# Edits to a nanobody against a Chloroflexota ubiquitin-like domain

The target was a ubiquitin-like domain-containing protein from Chloroflexota.

Target sequence: MASIKVIIYDPTGSKKTPVELPGDVPMRRLIPALVSKMGLPTNQGANPITYRLDHRSSGKRLSDDESLADAGVQEDDILSLFPEVTAG

Starting nanobody, numbered sequentially along the chain: DVQLVESGGGLVQAGGSLRVSCAASGRTSDIRAMGWFRQAPGKEREFVAAIRWSSGSTYYADSVKGRFTISRDSAKNTVYLQMNSLKPEDTAVYYCAAALLVVEGLLSRARLYDYWGQGTQVTVSS

In silico complex, binder last:
């Protein structure tokens, strides 16, 4: 299985971070691992924060069951990382 | 999963050289970077060197640049640390680490690494 090199836009849109990600891991597992390694918050007070990735070239949000390969993500594609705060 | 086993540690006189090795086994095709960290008694673990698996690009802590060289043997899934001009302050347990994904700029951070070896002791006498 191959890795895919992509560029992650952080939630503020100000930081662009090259990353090398596994191509065959579903988003439900990939996103938490990426968030943890980037040191992003997983809660705002008592409220959990989860994240999603949007694939810029296709305009689609990557679903929890998709891998990057499933979504057709290519080398050097941009993925935008967005927080979602969930009321507890 | 991935298992990491360090070897090659020992006692060496100041000014001497030593080579430590780290062999990876298990799901090694998933490894994207490997690195070395060290921890002296009473100190925090610190970054020593790292290598990206695909490109072979290397990264070093300032304290070891010019003296230590990290390299890899892709066929053996093994990373090496050649340590030259050793000083007493290099005395530490050296830990091998492996990362399954890479975030640019974070190769010196322990948080990047998913798997860790048990460590090998390096002691540099004066």
């Amino acid at each position: 299985m191959a890795s895919i090199k992509v560029i992650i836009y952080d939630p503020t849109g100000s930081k662009k971070t090259p990353v090398e990600l596994p191509g065959d891991v579903p988003m439900r597992r990939l996103i938490p691992a990426l968030v943890s390694k980037m040191g992003l918050p997983t809660n705002q007070g008592a409220n959990p924060i989860t994240y999603r990735l949007d694939h810029r070239s296709s305009g689609k949000r990557l679903s929890d069951d998709e891998s990057l390969a499933d979504a057709g993500v290519q080398e050097d594609d941009i993925l935008s990382l967005f927080p979602e705060v969930t009321a507890g | 999963d991935v298992q990491l086993v360090e070897s090659g540690g020992g006692l060496v006189q100041a000014g001497g050289s030593l080579r430590v090795s780290c062999a990876a086994s298990g799901r090694t095709s998933d490894i994207r970077a490997m690195g070395w960290f060290r921890q002296a008694p009473g100190k925090e673990r610190e970054f020593v060197a790292a290598i990206r698996w695909s490109s072979g690009s290397t990264y070093y802590a300032d304290s070891v640049k010019g003296r230590f060289t990290i390299s890899r043997d892709s066929a053996k899934n093994t990373v090496y640390l050649q340590m030259n001009s050793l000083k007493p302050e290099d005395t530490a347990v050296y830990y091998c680490a492996a990362a399954l994904l890479v975030v640019e700029g974070l190769l010196s951070r322990a948080r990047l690494y998913d798997y860790w070896g048990q460590g090998t002791q390096v002691t540099v006498s004066s």

All structures and binding effects described here were predicted by computation, not measured.

## Trial 1: S54N

Under S54N, predicted binding was essentially unaffected, and the starting design remained the template. In CDR2, S54 had only grazed target K5 and E20. The longer asparagine hydrogen-bonded to target S3 and E20, but these bonds may have done little more than replace bonds to water.

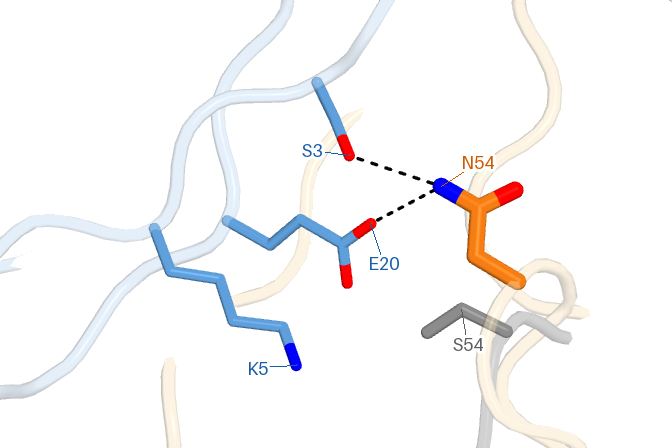
S54N beside target S3, K5 and E20, with the old side chain in gray, the new one in orange and target residues in blue. These views use one predicted model apiece and draw its polar contacts as dashes; the text counts only contacts that most of the models share.

## Trial 2: D30E

With D30E, modelled binding improved, and the variant became the template. In CDR1, D30 had rested against target M1. Glutamate kept that contact, reached target V25 and formed a salt bridge with target R29, suggesting that its extra methylene brought the charge within range. Binder R27, S29 and R32 also gained packing on target R29, M1 and P22, respectively, while binder V103 left target M38 and binder L112 lost its backbone hydrogen bond to target K37.

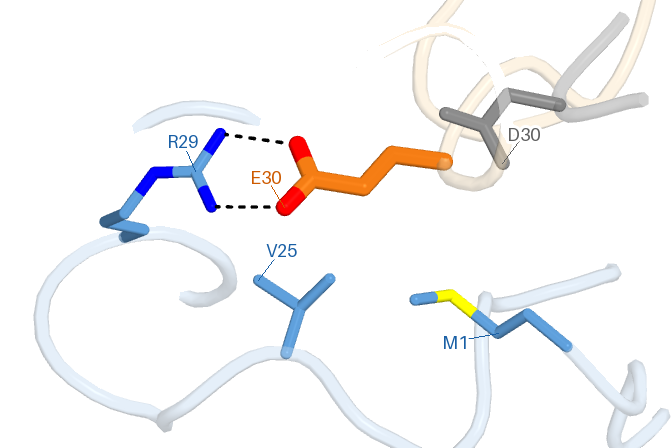
D30E with target M1, V25 and R29.

## Trial 3: R52N

R52N greatly weakened predicted affinity and was not kept. R52, in CDR2, had formed a salt bridge with E20 on a target strand, where the shorter, neutral asparagine offered only a hydrogen bond. Binder R32 also stopped packing on E20, and binder E104 lost its packing and backbone hydrogen bond with target P18. Removing the charge pair apparently loosened neighbouring contacts too.

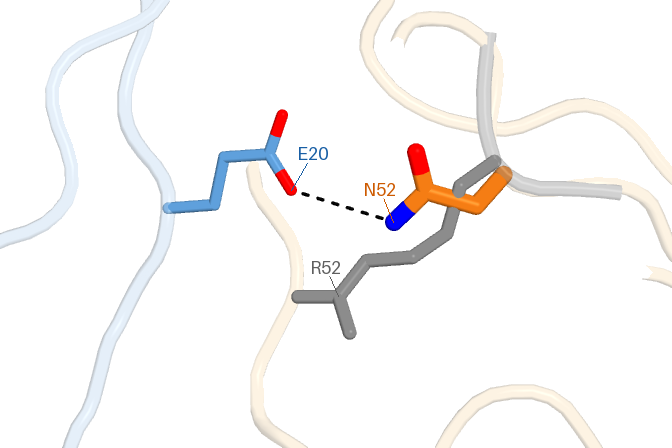
R52N with target E20.

## Trial 4: L100G

L100G gave what was probably a better binder in the model, and it became the template. In CDR3, L100 had packed against target P22, which glycine scarcely reached. However, binder V103 regained target M38, and the backbone of binder L112 again bonded to target K37. Binder R27 moved away from the like-charged target R29, and binder E30 lost its packing on target V25. A smaller, more flexible residue may have let the loop settle while easing that repulsion.

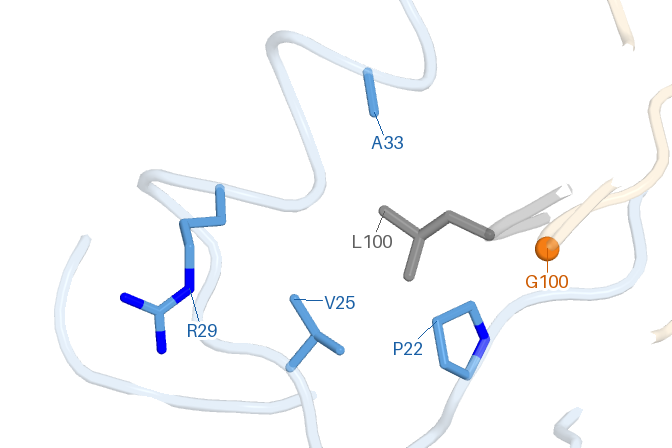
L100G with target P22, V25, R29 and A33.

## Trial 5: L101M/V103I

The binder with L101M/V103I was predicted to outbind the template, and both CDR3 edits were carried forward. M101 met the same target residues as the leucine had: L21, A33, L34 and K37. I103 kept the valine's contacts with target V19 and M38 and added L34 and K37. Its extra carbon plausibly filled more of the hydrophobic surface between strand and helix, although neither edit was tested alone.

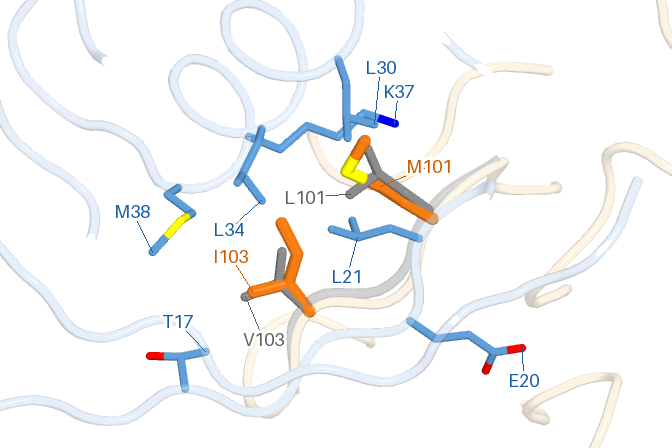
L101M/V103I with target residues including L21, L34, K37 and M38.

## Trial 6: R52H

Under R52H, the modelled interaction was disfavoured, so the template stood. Histidine, shorter than arginine and mostly uncharged, reduced the salt bridge with target E20 to a hydrogen bond. Binder R32 shifted its packing from target P22 to S3 and formed its own salt bridge with E20, which apparently did not compensate.

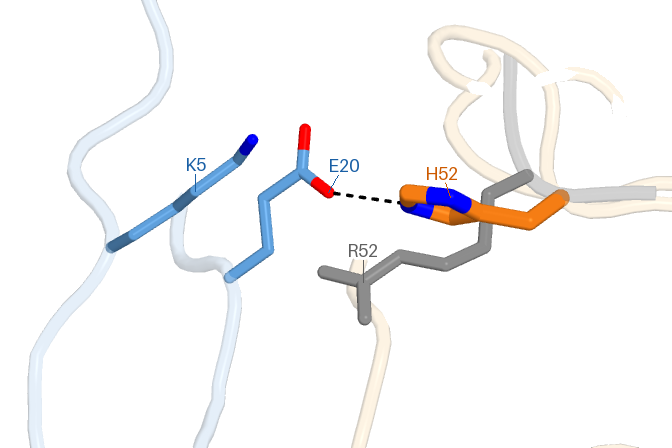
R52H with target K5 and E20.

## Trial 7: R52Q/V102L

With R52Q/V102L, computed binding deteriorated sharply, and neither edit was retained. Q52 made no lasting target contact, whereas L102 in CDR3 preserved the valine's packing and backbone hydrogen bond with target E20. Binder R32 again traded target P22 for S3 and E20, and binder M101 reached target L30. Loss of the R52 salt bridge was the likelier cause, given the earlier edits there, but a cost from V102L could not be excluded.

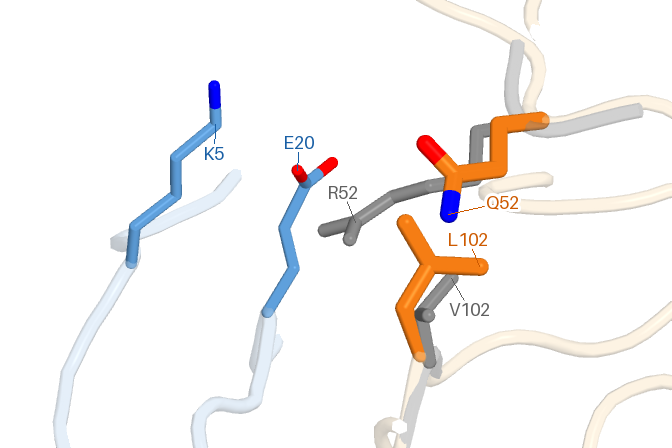
R52Q/V102L with target K5 and E20.

## Trial 8: L112Y

L112Y severely reduced predicted affinity and was discarded. In CDR3, L112 had hydrogen-bonded to target K37 through its backbone. The variant could not be placed reliably on the target, so no new contacts were available to explain the loss. Tyrosine has the same backbone groups, but its bulkier ring may have disturbed the shape of the loop.

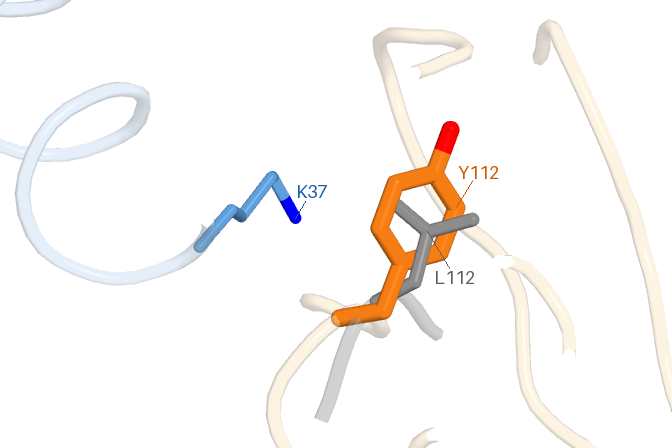
L112Y with target K37.

## Trial 9: M101L/E104N

M101L/E104N was probably a worse binder, according to the prediction, and the template was unchanged. L101 still touched target L21 and K37 but lacked the methionine's contacts with A33 and L34. N104, also in CDR3, kept the glutamate's packing and backbone hydrogen bond with target P18. Either reduced helix packing or the lost negative charge could have mattered. Leucine had reached A33 and L34 in an earlier template, so those contacts did not strictly require methionine.

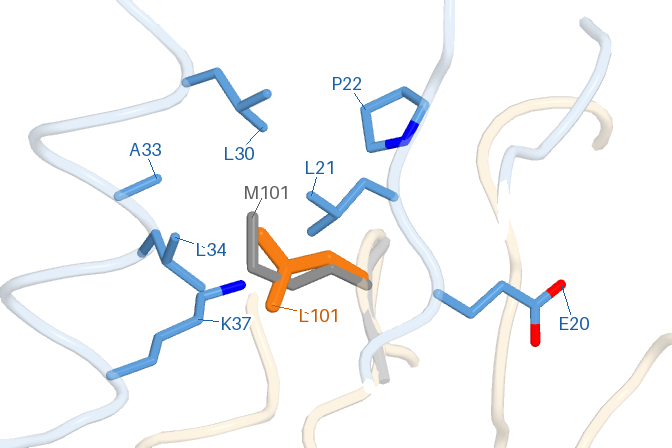
M101L with target residues including L21, A33, L34 and K37.

## Trial 10: R52N

The binder with R52N, this time made from the later template, underperformed it in the model and was dropped. The salt bridge with target E20 again became a hydrogen bond, and binder R32 moved its packing from target P22 to S3. The penalty was smaller than in trial 3, perhaps because binder E104 now held on to target P18.

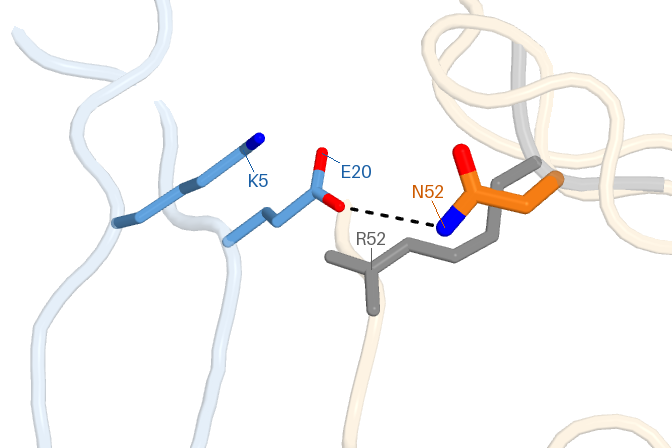
R52N with target K5 and E20.

## Trial 11: R111F

Under R111F, the predicted interaction was strongly disfavoured, and arginine was retained. In CDR3, R111 had lain against K37, near the end of the target helix, and hydrogen-bonded to its backbone. Phenylalanine kept the packing but offered neither a hydrogen-bond donor nor a charge. Binder I103 also lost target M38, suggesting that the rigid ring fitted poorly enough to disturb nearby packing.

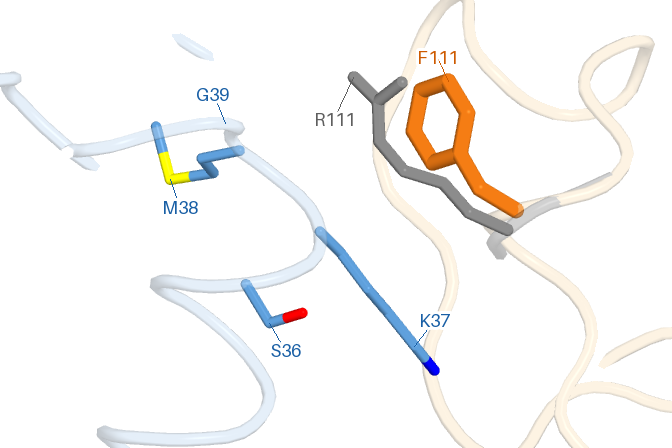
R111F with target S36, K37, M38 and G39.

## Trial 12: L106F

With L106F, computed binding persisted about unchanged, and the edit was not adopted. L106, in CDR3, had only brushed target K37 and M38. The larger phenylalanine packed against M38, and binder R111 gained a hydrogen bond to the backbone of target S36. The contacts did not explain why these additions brought no benefit.

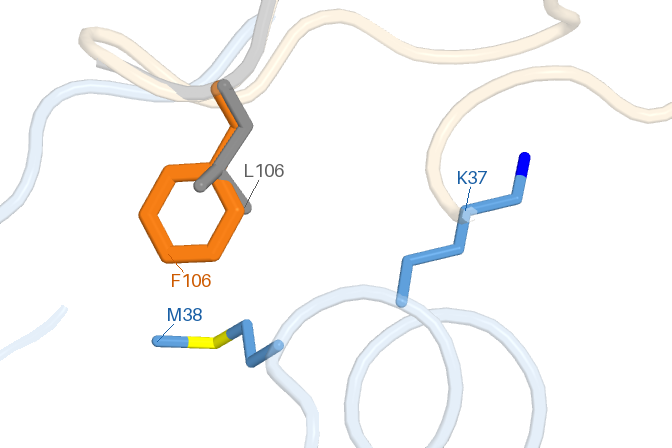
L106F with target K37 and M38.

## Trial 13: R111Y

R111Y weakened predicted affinity and was set aside. Tyrosine lost the arginine's hydrogen bond to the backbone of target K37 and made only marginal contact with that residue. A neutral aromatic ring again seemed a poor substitute for a flexible, charged chain, although the contacts did not show why it cost less than phenylalanine.

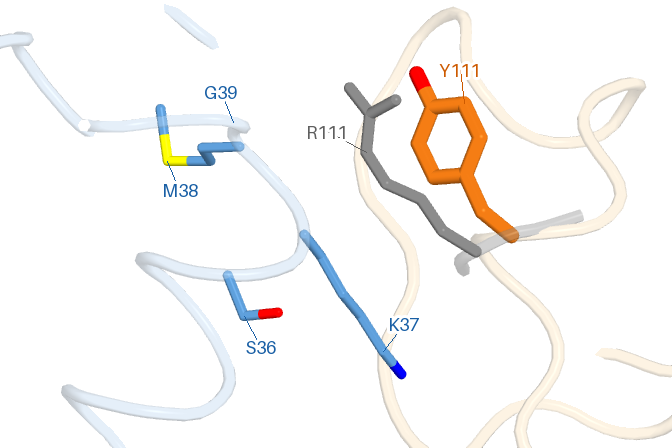
R111Y with target S36, K37, M38 and G39.

## Trial 14: R111K

R111K was probably a neutral change for modelled binding, and the template kept its arginine. Lysine packed against target K37 without bonding to its backbone, so that hydrogen bond appeared dispensable. What lysine and arginine shared, and both aromatic residues lacked, was a positive charge on a slender, flexible chain. Either property could have accounted for the pattern.

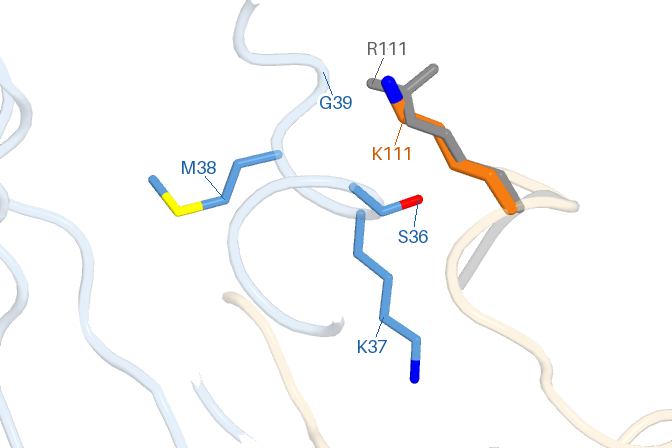
R111K with target S36, K37, M38 and G39.

## Trial 15: S54N

The binder with S54N, now made from the later template, roughly matched it in predicted binding and was not carried forward. Here S54 already hydrogen-bonded to target E20, and asparagine added a bond to target S3. As in trial 1, the extra polar contact may have been offset by the cost of displacing water.

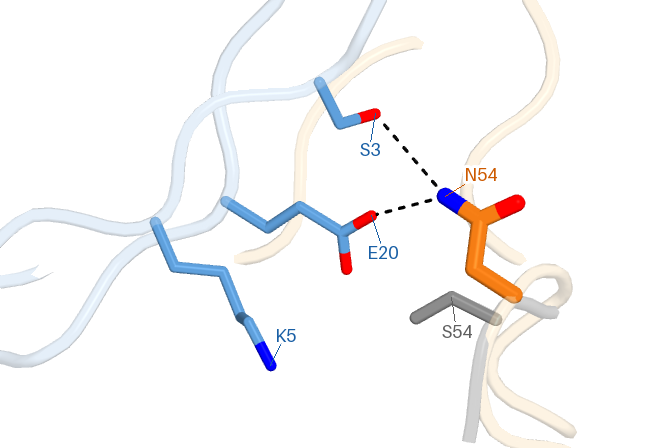
S54N with target S3, K5 and E20.

## Trial 16: M101K

Under M101K, the computed interaction was heavily disfavoured, and methionine stayed. M101 had nestled among target L21, A33, L34 and K37, whereas the variant yielded no dependable binding geometry. Lysine would presumably have buried a positive charge in a largely nonpolar site, next to the like-charged target K37.

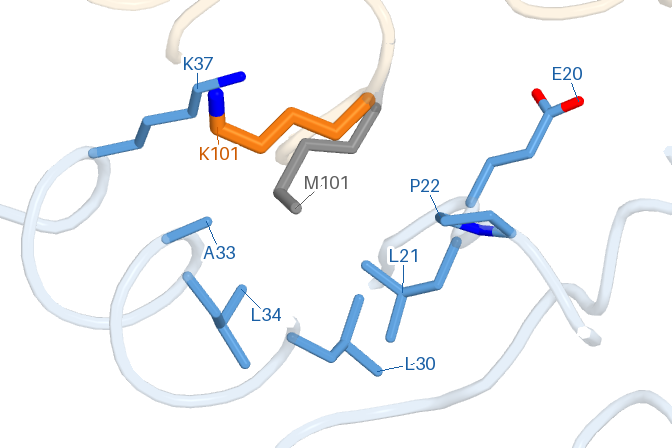
M101K laid onto the template's pose, with target residues including L21, A33, L34 and K37.

## D30E/L100G/L101M/V103I

The best design overall was the template from trial 5, which carried these four edits. It had a confidently modelled interface and was predicted to bind far better than the starting nanobody.

Final sequence: DVQLVESGGGLVQAGGSLRVSCAASGRTSEIRAMGWFRQAPGKEREFVAAIRWSSGSTYYADSVKGRFTISRDSAKNTVYLQMNSLKPEDTAVYYCAAAGMVIEGLLSRARLYDYWGQGTQVTVSS

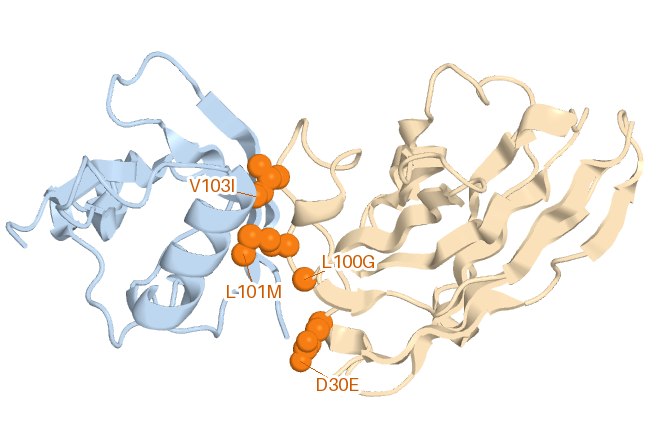
The final complex, with the target in pale blue, the binder in pale orange and side chains that differ from the start as orange spheres.

The predictions favoured a CDR3 that paired with the target strand and covered the hydrophobic surface between that strand and the helix. Binder V102 and E104 supplied backbone hydrogen bonds to target E20 and P18. Nonpolar side chains at binder positions 101 and 103, best as methionine and isoleucine together, covered target V19, L21, A33, L34, K37 and M38, and glycine was preferred to leucine at position 100.

Around this core, the models favoured arginine at binder position 52 to pair with target E20, and glutamate over aspartate at position 30, although E30 retained only its packing on target M1 in the final complex. Binder R32 hydrogen-bonded to target M1 and S3. Target K37 was held by a salt bridge from binder D114, the backbone of binder L112 and a flexible, positive residue at position 111, either arginine or lysine.

The predictions argued against shorter, neutral residues at binder position 52, lysine at 101, aromatic rings at 111 and tyrosine at 112. Extra contacts from asparagine at 54 or phenylalanine at 106 were tolerated but brought no expected gain in binding.